Reshaping an antibody interface against a Helicobacter pullorum protein

The starting design is an antibody Fv that sits on its target mainly through the VH loops, with a small contribution from VL. The target is a DUF1737 domain-containing protein from Helicobacter pullorum, possibly just one domain of it. Every structure and binding outcome here is a computational prediction, not a measurement.

Target sequence: MEKEETSEYKVIENFYLKLLEKEVNDILKNGYEVLGGISICQYDGIFPNHKILYAQAMIKRIKNGNE

Starting design: VH: EVQLVQSGAEVKKPGESLKISCKGSGYTFLSYFIHWVRQAPGQRLEWMGSIYPYDRAAAYNQKFKDRFVFSLDTSVSTAYLQISSLKAEDTAVYYCAREKRGSLLYWGQGTTVTVSS VL: DIQMTQSPSSVSASVGDRVTITCSASQGISSYLNWYQQKPGKAPKLLIYHVSSLESGVPSRFSGSGSGTDFTLTISSLQPEDFATYYCQYLGKTPITFGGGTKLEIK

The two are predicted to dock like this:
Amino acid sequence: MEKEETSEYKVIENFYLKLLEKEVNDILKNGYEVLGGISICQYDGIFPNHKILYAQAMIKRIKNGNE
Amino acid sequence: EVQLVQSGAEVKKPGESLKISCKGSGYTFLSYFIHWVRQAPGQRLEWMGSIYPYDRAAAYNQKFKDRFVFSLDTSVSTAYLQISSLKAEDTAVYYCAREKRGSLLYWGQGTTVTVSS
Amino acid sequence: DIQMTQSPSSVSASVGDRVTITCSASQGISSYLNWYQQKPGKAPKLLIYHVSSLESGVPSRFSGSGSGTDFTLTISSLQPEDFATYYCQYLGKTPITFGGGTKLEIK
């Protein structure tokens, strides 16, 4: 039997670290936890000021009756 | 839960101005690009430009840069499209859309603008 | 500017048919190629993002493929609710461009 620990995986991403922090903190209030550290990459987008993307993986473990 | 709700239909005469609103809810308004897209009757979708609410960085399709202005009121999570000196060719449905990872996932319901003498 | 050319401009098909719609870019593009469905009087709905990724809630009969300049949207078994206009869209370069649309009609 597979346990009801099926996880909800979410990636939060932003061009600004301060906005990433805000969104991560909001998601932490919803039963998610961080999975690993922040990732940083070049973003090949259309705006010259948005060339770095910050991302944080988040995971929520879901169990019966814990709603 | 993510919703973009636009202001209602407008009927205008040439030379007038209008301002279309797009109110976002269910997400962090500052964190996502808002795009404006128009569709004239029977025509393809046409990108007008986009704006990033946090830093107000904006890009306009060159076709629209003279009479079309993007603005924001972040205190009420609302983007605006202002059109001045309206022409009959501005008759169209105007959409706002929120970008996620290089695609337009969430769309407003559209605002029908009719410009006729 | 990158031009997106869709073909056919319209197609008439029956429920159960396989339908393929193509989108050609005027030059090689990255994988930021998306497909939208639009029904009369409604906003477009995202179906496929980044060439081949199926958006959540979109039926598996929809699929996308392609690279370089040539991309396709396929509906493997047409359903009554699939009669709509379909647009491709490239978001990797400004101005962001949409294809001319493909109107899918019931035969």

Residues are numbered sequentially along each chain. In CDR-H1, VH L30 rests on target L19, VH S31 and Y32 hydrogen-bond to target N14 and E23 respectively, and VH F33 packs against target F15, F47 and H50. In CDR-H2, VH Y52, Y54 and D55 gather around target Y16, while VH A59 touches target F47. VH R101 in CDR-H3 forms a salt bridge with target E13, and VL T94 and I96 in CDR-L3 lie against target I46.

Each candidate is made from, and compared with, the best design so far, called the parent sequence.

What happens with VH A57G and VL I96V? Predicted affinity stays about level, and the parent sequence is kept. VH A57 only grazes target F47 and H50, and glycine makes no lasting contact. At VL 96, valine is a carbon shorter than isoleucine and hardly reaches target I46. Both contacts appear to be peripheral.

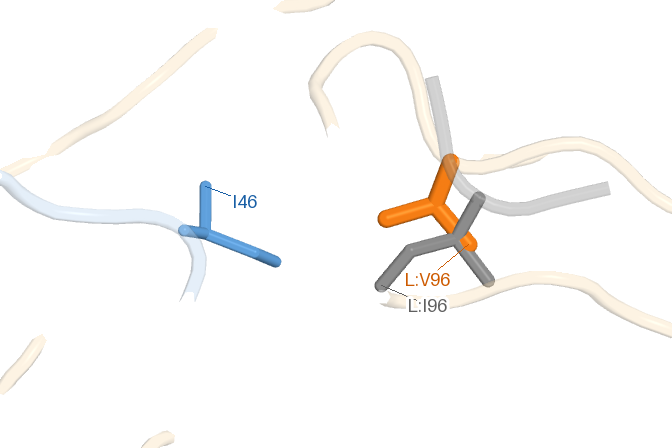
VL I96V beside target I46, with the old side chain in gray, the new one in orange and the target in blue. Dashes in these pictures mark polar contacts in a single prediction; the text goes by what most predictions agree on, which may be fewer bonds.

How do VH Y52F and VL P95Y fare together? Predicted affinity rises sharply, and this candidate becomes the parent sequence. VH Y52 hydrogen-bonds to target N14 and packs on target F15, Y16 and H50. Phenylalanine, lacking the hydroxyl, gives up that bond but keeps the packing and adds target L19. Nearby, VH S31 now bonds to target N14 through its backbone, VH R101 gains a bond to the backbone of target V11, and VL K93 meets target D44, while VH A59 leaves target F47.

Neither residue at VL 95 makes steady contact with the target. A nonpolar ring plausibly suits the largely hydrophobic patch around VH 52, though this pair alone cannot assign the credit.

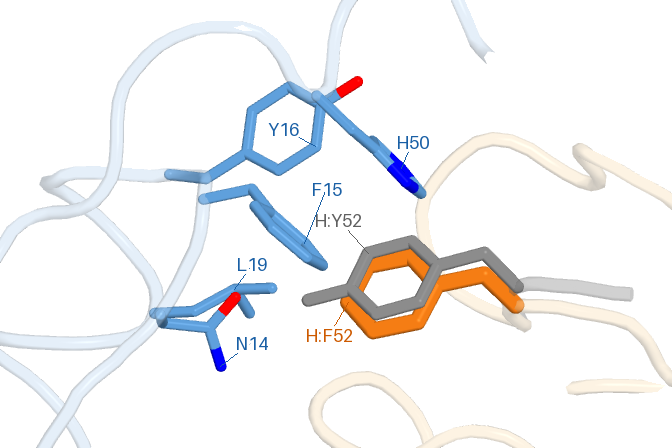
VH Y52F with target N14, F15, Y16, L19 and H50.

What about VH S31Y with VH F52T? The candidate underperforms badly in silico and is set aside. No reliable pose emerges, so the new contacts are unknown. Tyrosine puts a large ring where a small serine bonds to target N14, and threonine removes the ring that lies against target F15, Y16, L19 and H50. Crowding, lost packing or both could be responsible.

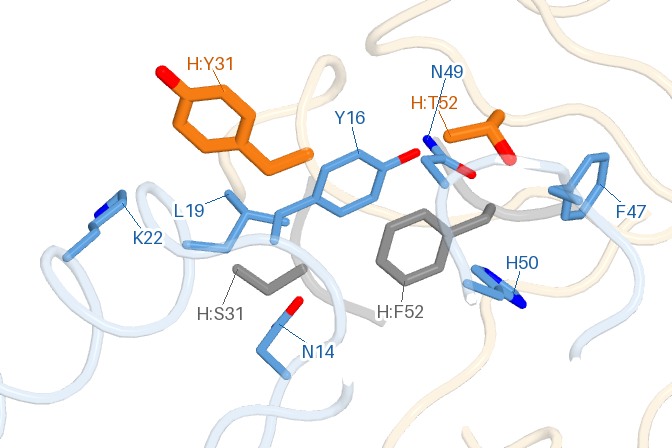
VH F52T and VH S31Y with target residues including N14, Y16, L19 and H50.

What does VH F33N do on its own? Predicted affinity falls steeply, and the parent sequence stays. The phenylalanine packs among the rings of target F15, F47 and H50, whereas the asparagine version cannot be placed on the target with confidence. A short, polar amide is probably a poor replacement in such aromatic surroundings.

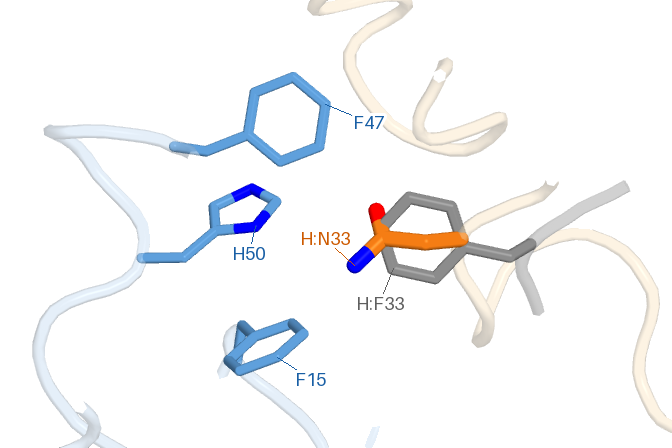
VH F33N with target F15, F47 and H50.

How does the design respond to VH T28I? It outperforms the parent sequence in silico, and the substitution is carried forward. Threonine packs on target K22, while isoleucine reaches both K22 and E23 on the target helix. VH Y32 also adds packing to its hydrogen bond with target E23. Lysine and glutamate have hydrocarbon stretches beneath their charged tips, which likely offer isoleucine a useful surface.

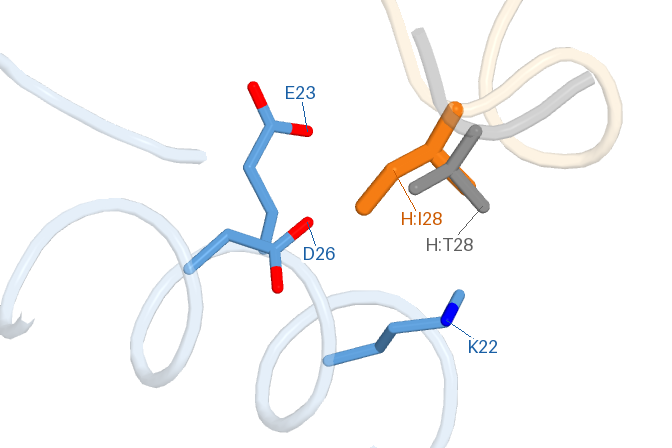
VH T28I with target K22, E23 and D26.

Where do VH Y32I and VH F52V lead? To a large fall in predicted affinity, so neither is kept. Isoleucine cannot reproduce the hydrogen bond from VH Y32 to target E23, and valine offers much less surface than VH F52 to target F15, Y16, L19 and H50. With no trustworthy pose and two rings removed at once, the loss cannot be pinned on either.

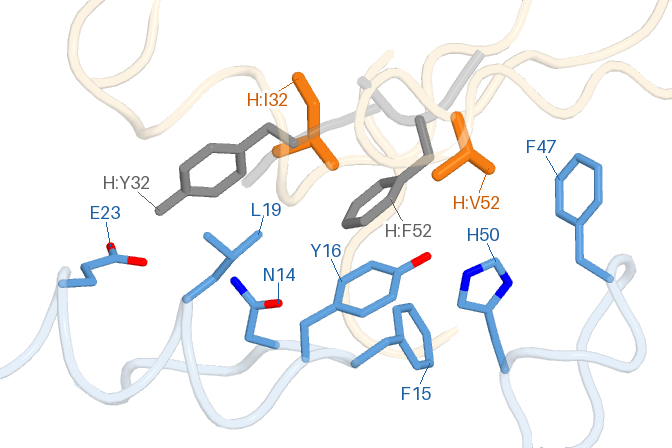
VH F52V and VH Y32I with target residues including F15, Y16, L19, E23 and H50.

And if VH Y32I is paired with VH L30Y? This candidate also underperforms by a wide margin in silico, leaving the parent sequence in place. VH L30 only brushes target L19, and tyrosine packs more fully, on target L19 and K22. But VH I32 loses both the bond and the packing with target E23, and the salt bridge from VH R101 to target E13 disappears. The shared substitution points toward VH Y32 being important, although Y32I is not tested alone.

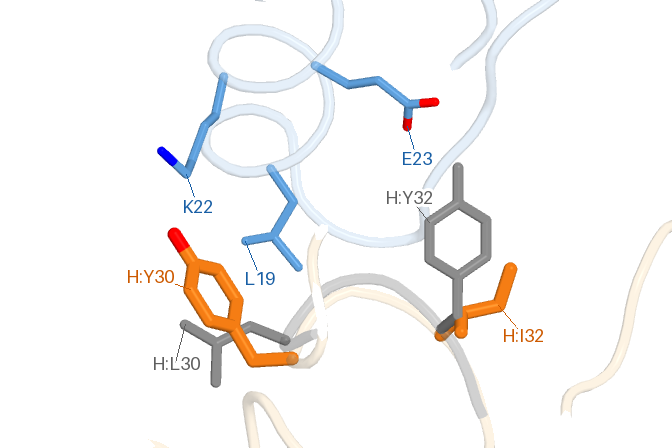
VH L30Y and VH Y32I with target L19, K22 and E23.

What comes of VH A58F plus VH R101N? Predicted affinity falls, and the pair is dropped. Despite its size, phenylalanine at VH 58 skims target F47 just as alanine does, though VH A59 regains its packing there. VH R101 packs on target E13 and pairs with its charge, while the shorter, neutral asparagine holds no steady contact. Losing touch with that glutamate is the likelier cause.

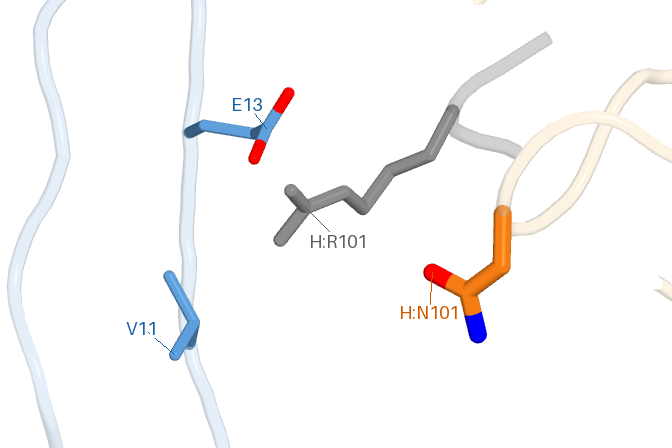
VH R101N with target V11 and E13.

What is the effect of VH R101H with VH G102K? Predicted affinity rises, making this the new parent sequence. Histidine trades arginine's salt bridge for a hydrogen bond and still packs on target E13, so a salt bridge is apparently not essential. At VH 102, glycine has no steady partner, but lysine packs along target Y43 and hydrogen-bonds to it. Its long chain and polar tip suit a tyrosine, though the gain belongs to the two substitutions jointly.

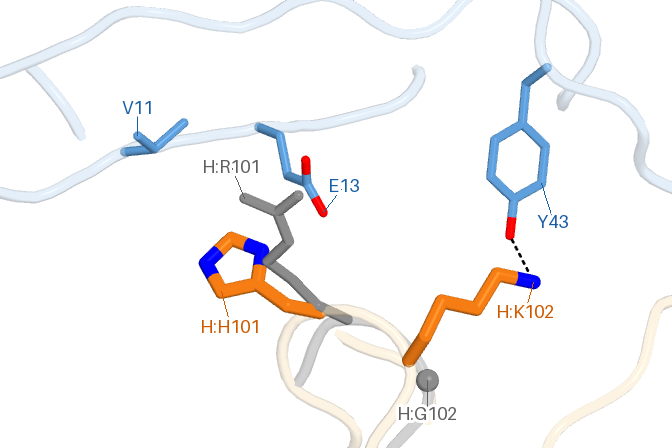
VH R101H and VH G102K with target V11, E13 and Y43.

Do VL S31N and VL E55Q make a difference? Predicted affinity is essentially unchanged, and neither is adopted. These positions, in CDR-L1 and CDR-L2, have no steady contact with the target before or after, which probably explains the indifference.

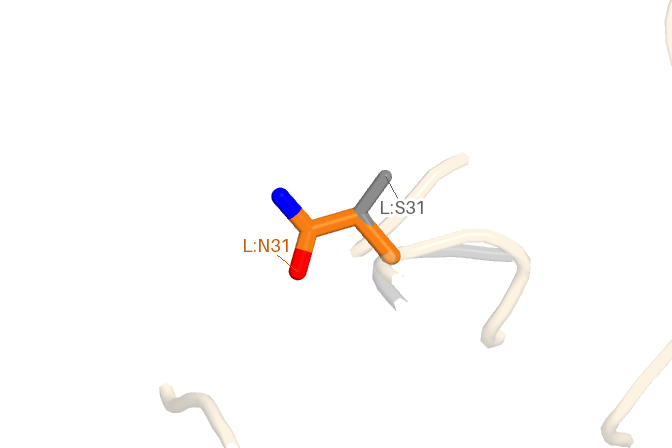
VL S31N, with no target residue close enough to be drawn.

How does VH F33I compare? It underperforms heavily in silico and is discarded. Isoleucine keeps the packing on target F15 and F47 but loses target H50. The surroundings adjust: VH F52 and A59 pick up target F47, and VL K93 swaps its packing on target I46 for a backbone-to-backbone hydrogen bond. Taken with F33N, this suggests that hydrophobicity alone is insufficient and that the site favors a broad, flat ring.

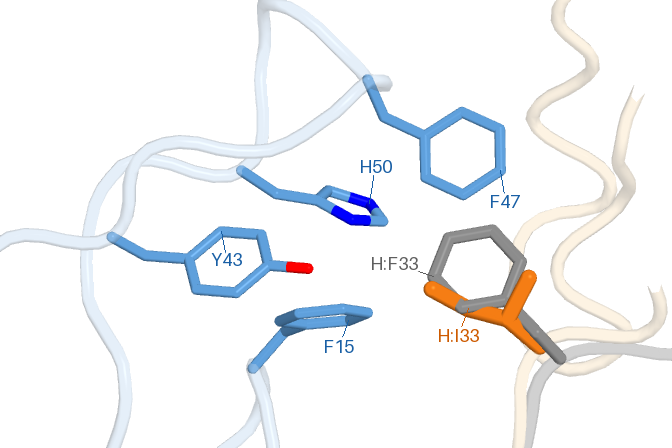
VH F33I with target F15, Y43, F47 and H50.

What follows from VL V51A and VL T94G? The candidate performs about as well as the parent sequence in silico and does not replace it. VL 51 has no steady contact in either form. VL T94 packs on target I46, which glycine scarcely touches. VL K93 also loses its packing on that residue, and VH K102 loses its hydrogen bond to target Y43. The flat result suggests that none of these contacts is decisive.

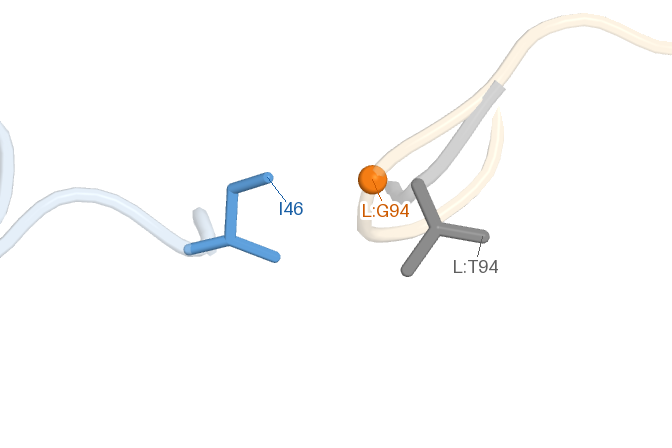
VL T94G beside target I46.

What does VL E55Q do by itself? Predicted affinity holds steady, as does the parent sequence. Neither glutamate nor glutamine engages the target, so removing this negative charge seems to matter little.

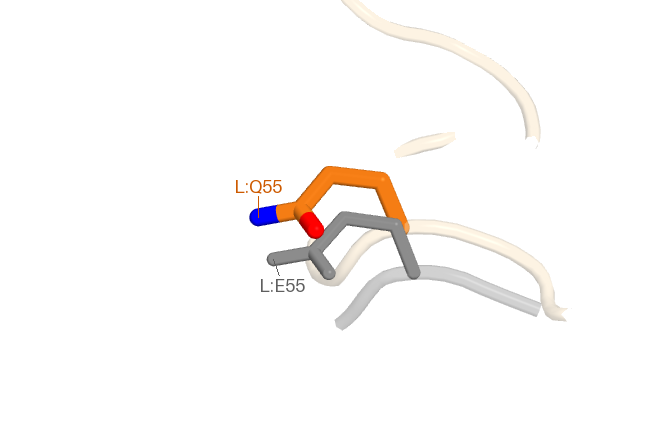
VL E55Q, with no target residue near enough to be drawn.

How does VH S31H turn out? Predicted affinity falls a long way, and serine stays. In place of the backbone bond to target N14, histidine packs on target L19 and hydrogen-bonds to target E23. Meanwhile VH I28 loses its packing on target K22, VH Y32 loses its packing on target E23, and VL K93 comes near the like charge of target K51. A bulky residue here seems to unsettle its neighbors, a reading that also fits the candidate carrying S31Y.

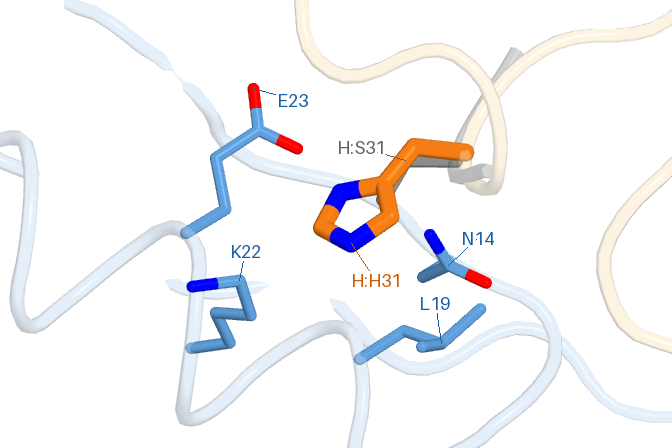
VH S31H with target N14, L19, K22 and E23.

What about VH S103T alongside VL T94G? There is no clear change in predicted affinity, so the parent sequence remains. VH 103 makes no steady contact as serine or threonine, and glycine at VL 94 loses hold of target I46. Once more, that packing looks dispensable.

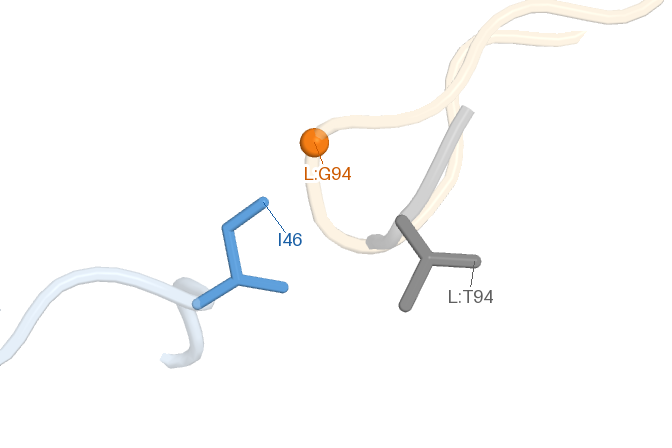
VL T94G near target I46.

What happens when VH F52Y restores the starting residue? The candidate underperforms markedly in silico, and phenylalanine is retained. Tyrosine regains its hydrogen bond to target N14, as VH S31 regains its original one, but it loses target L19, and VH F33 loses target F47. Because only a hydroxyl differs, this isolates the preference for phenylalanine and suggests that Y52F drove much of the earlier gain. The polar group may cost more in packing than its bond repays.

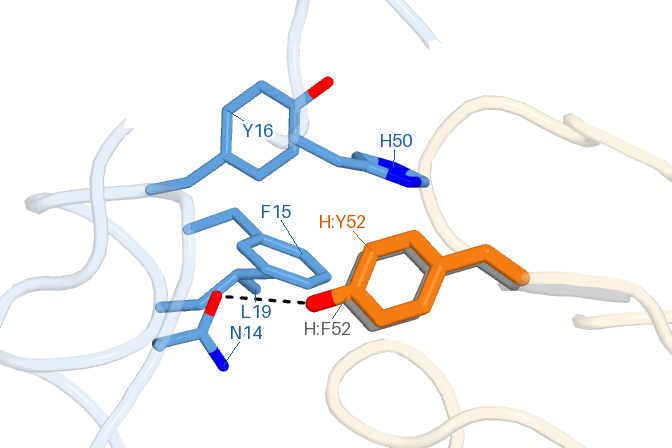
VH F52Y with target N14, F15, Y16, L19 and H50.

The best design overall carries VH T28I, Y52F, R101H and G102K, together with VL P95Y. Its predicted affinity is far above that of the starting design, and its modelled interface is moderately confident.

Final design: VH: EVQLVQSGAEVKKPGESLKISCKGSGYIFLSYFIHWVRQAPGQRLEWMGSIFPYDRAAAYNQKFKDRFVFSLDTSVSTAYLQISSLKAEDTAVYYCAREKHKSLLYWGQGTTVTVSS VL: DIQMTQSPSSVSASVGDRVTITCSASQGISSYLNWYQQKPGKAPKLLIYHVSSLESGVPSRFSGSGSGTDFTLTISSLQPEDFATYYCQYLGKTYITFGGGTKLEIK

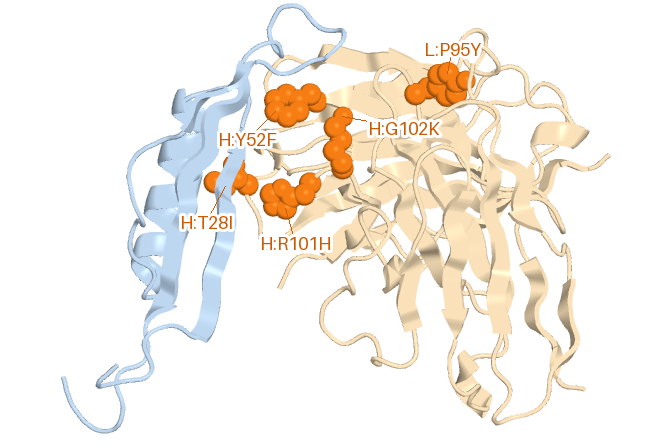
The whole final complex, with the target in pale blue, the binder in pale orange and the side chains that differ from the start as orange spheres.

So what does this target want from a binder? The predictions favor an aromatic core, with phenylalanines at VH 33 and 52 covering target F15, Y16, L19, F47 and H50. VH Y54 and D55 also engage target Y16 throughout the retained design, but their importance is untested. Along the target helix, the predictions favor isoleucine at VH 28 and, less certainly, tyrosine at VH 32, with a small serine at VH 31 bonding to target N14. In CDR-H3, they favor a hydrogen-bond donor at VH 101 that reaches target E13, with histidine doing well when paired with a lysine at VH 102 against target Y43.

The substitutions to avoid, on these predictions, are those that remove either core ring, add a hydroxyl at VH 52, put bulk at VH 31, or break contact with target E13 or E23. The VL positions that lie away from the target or beside target I46 appear tolerant, with little to gain or lose from the changes tried.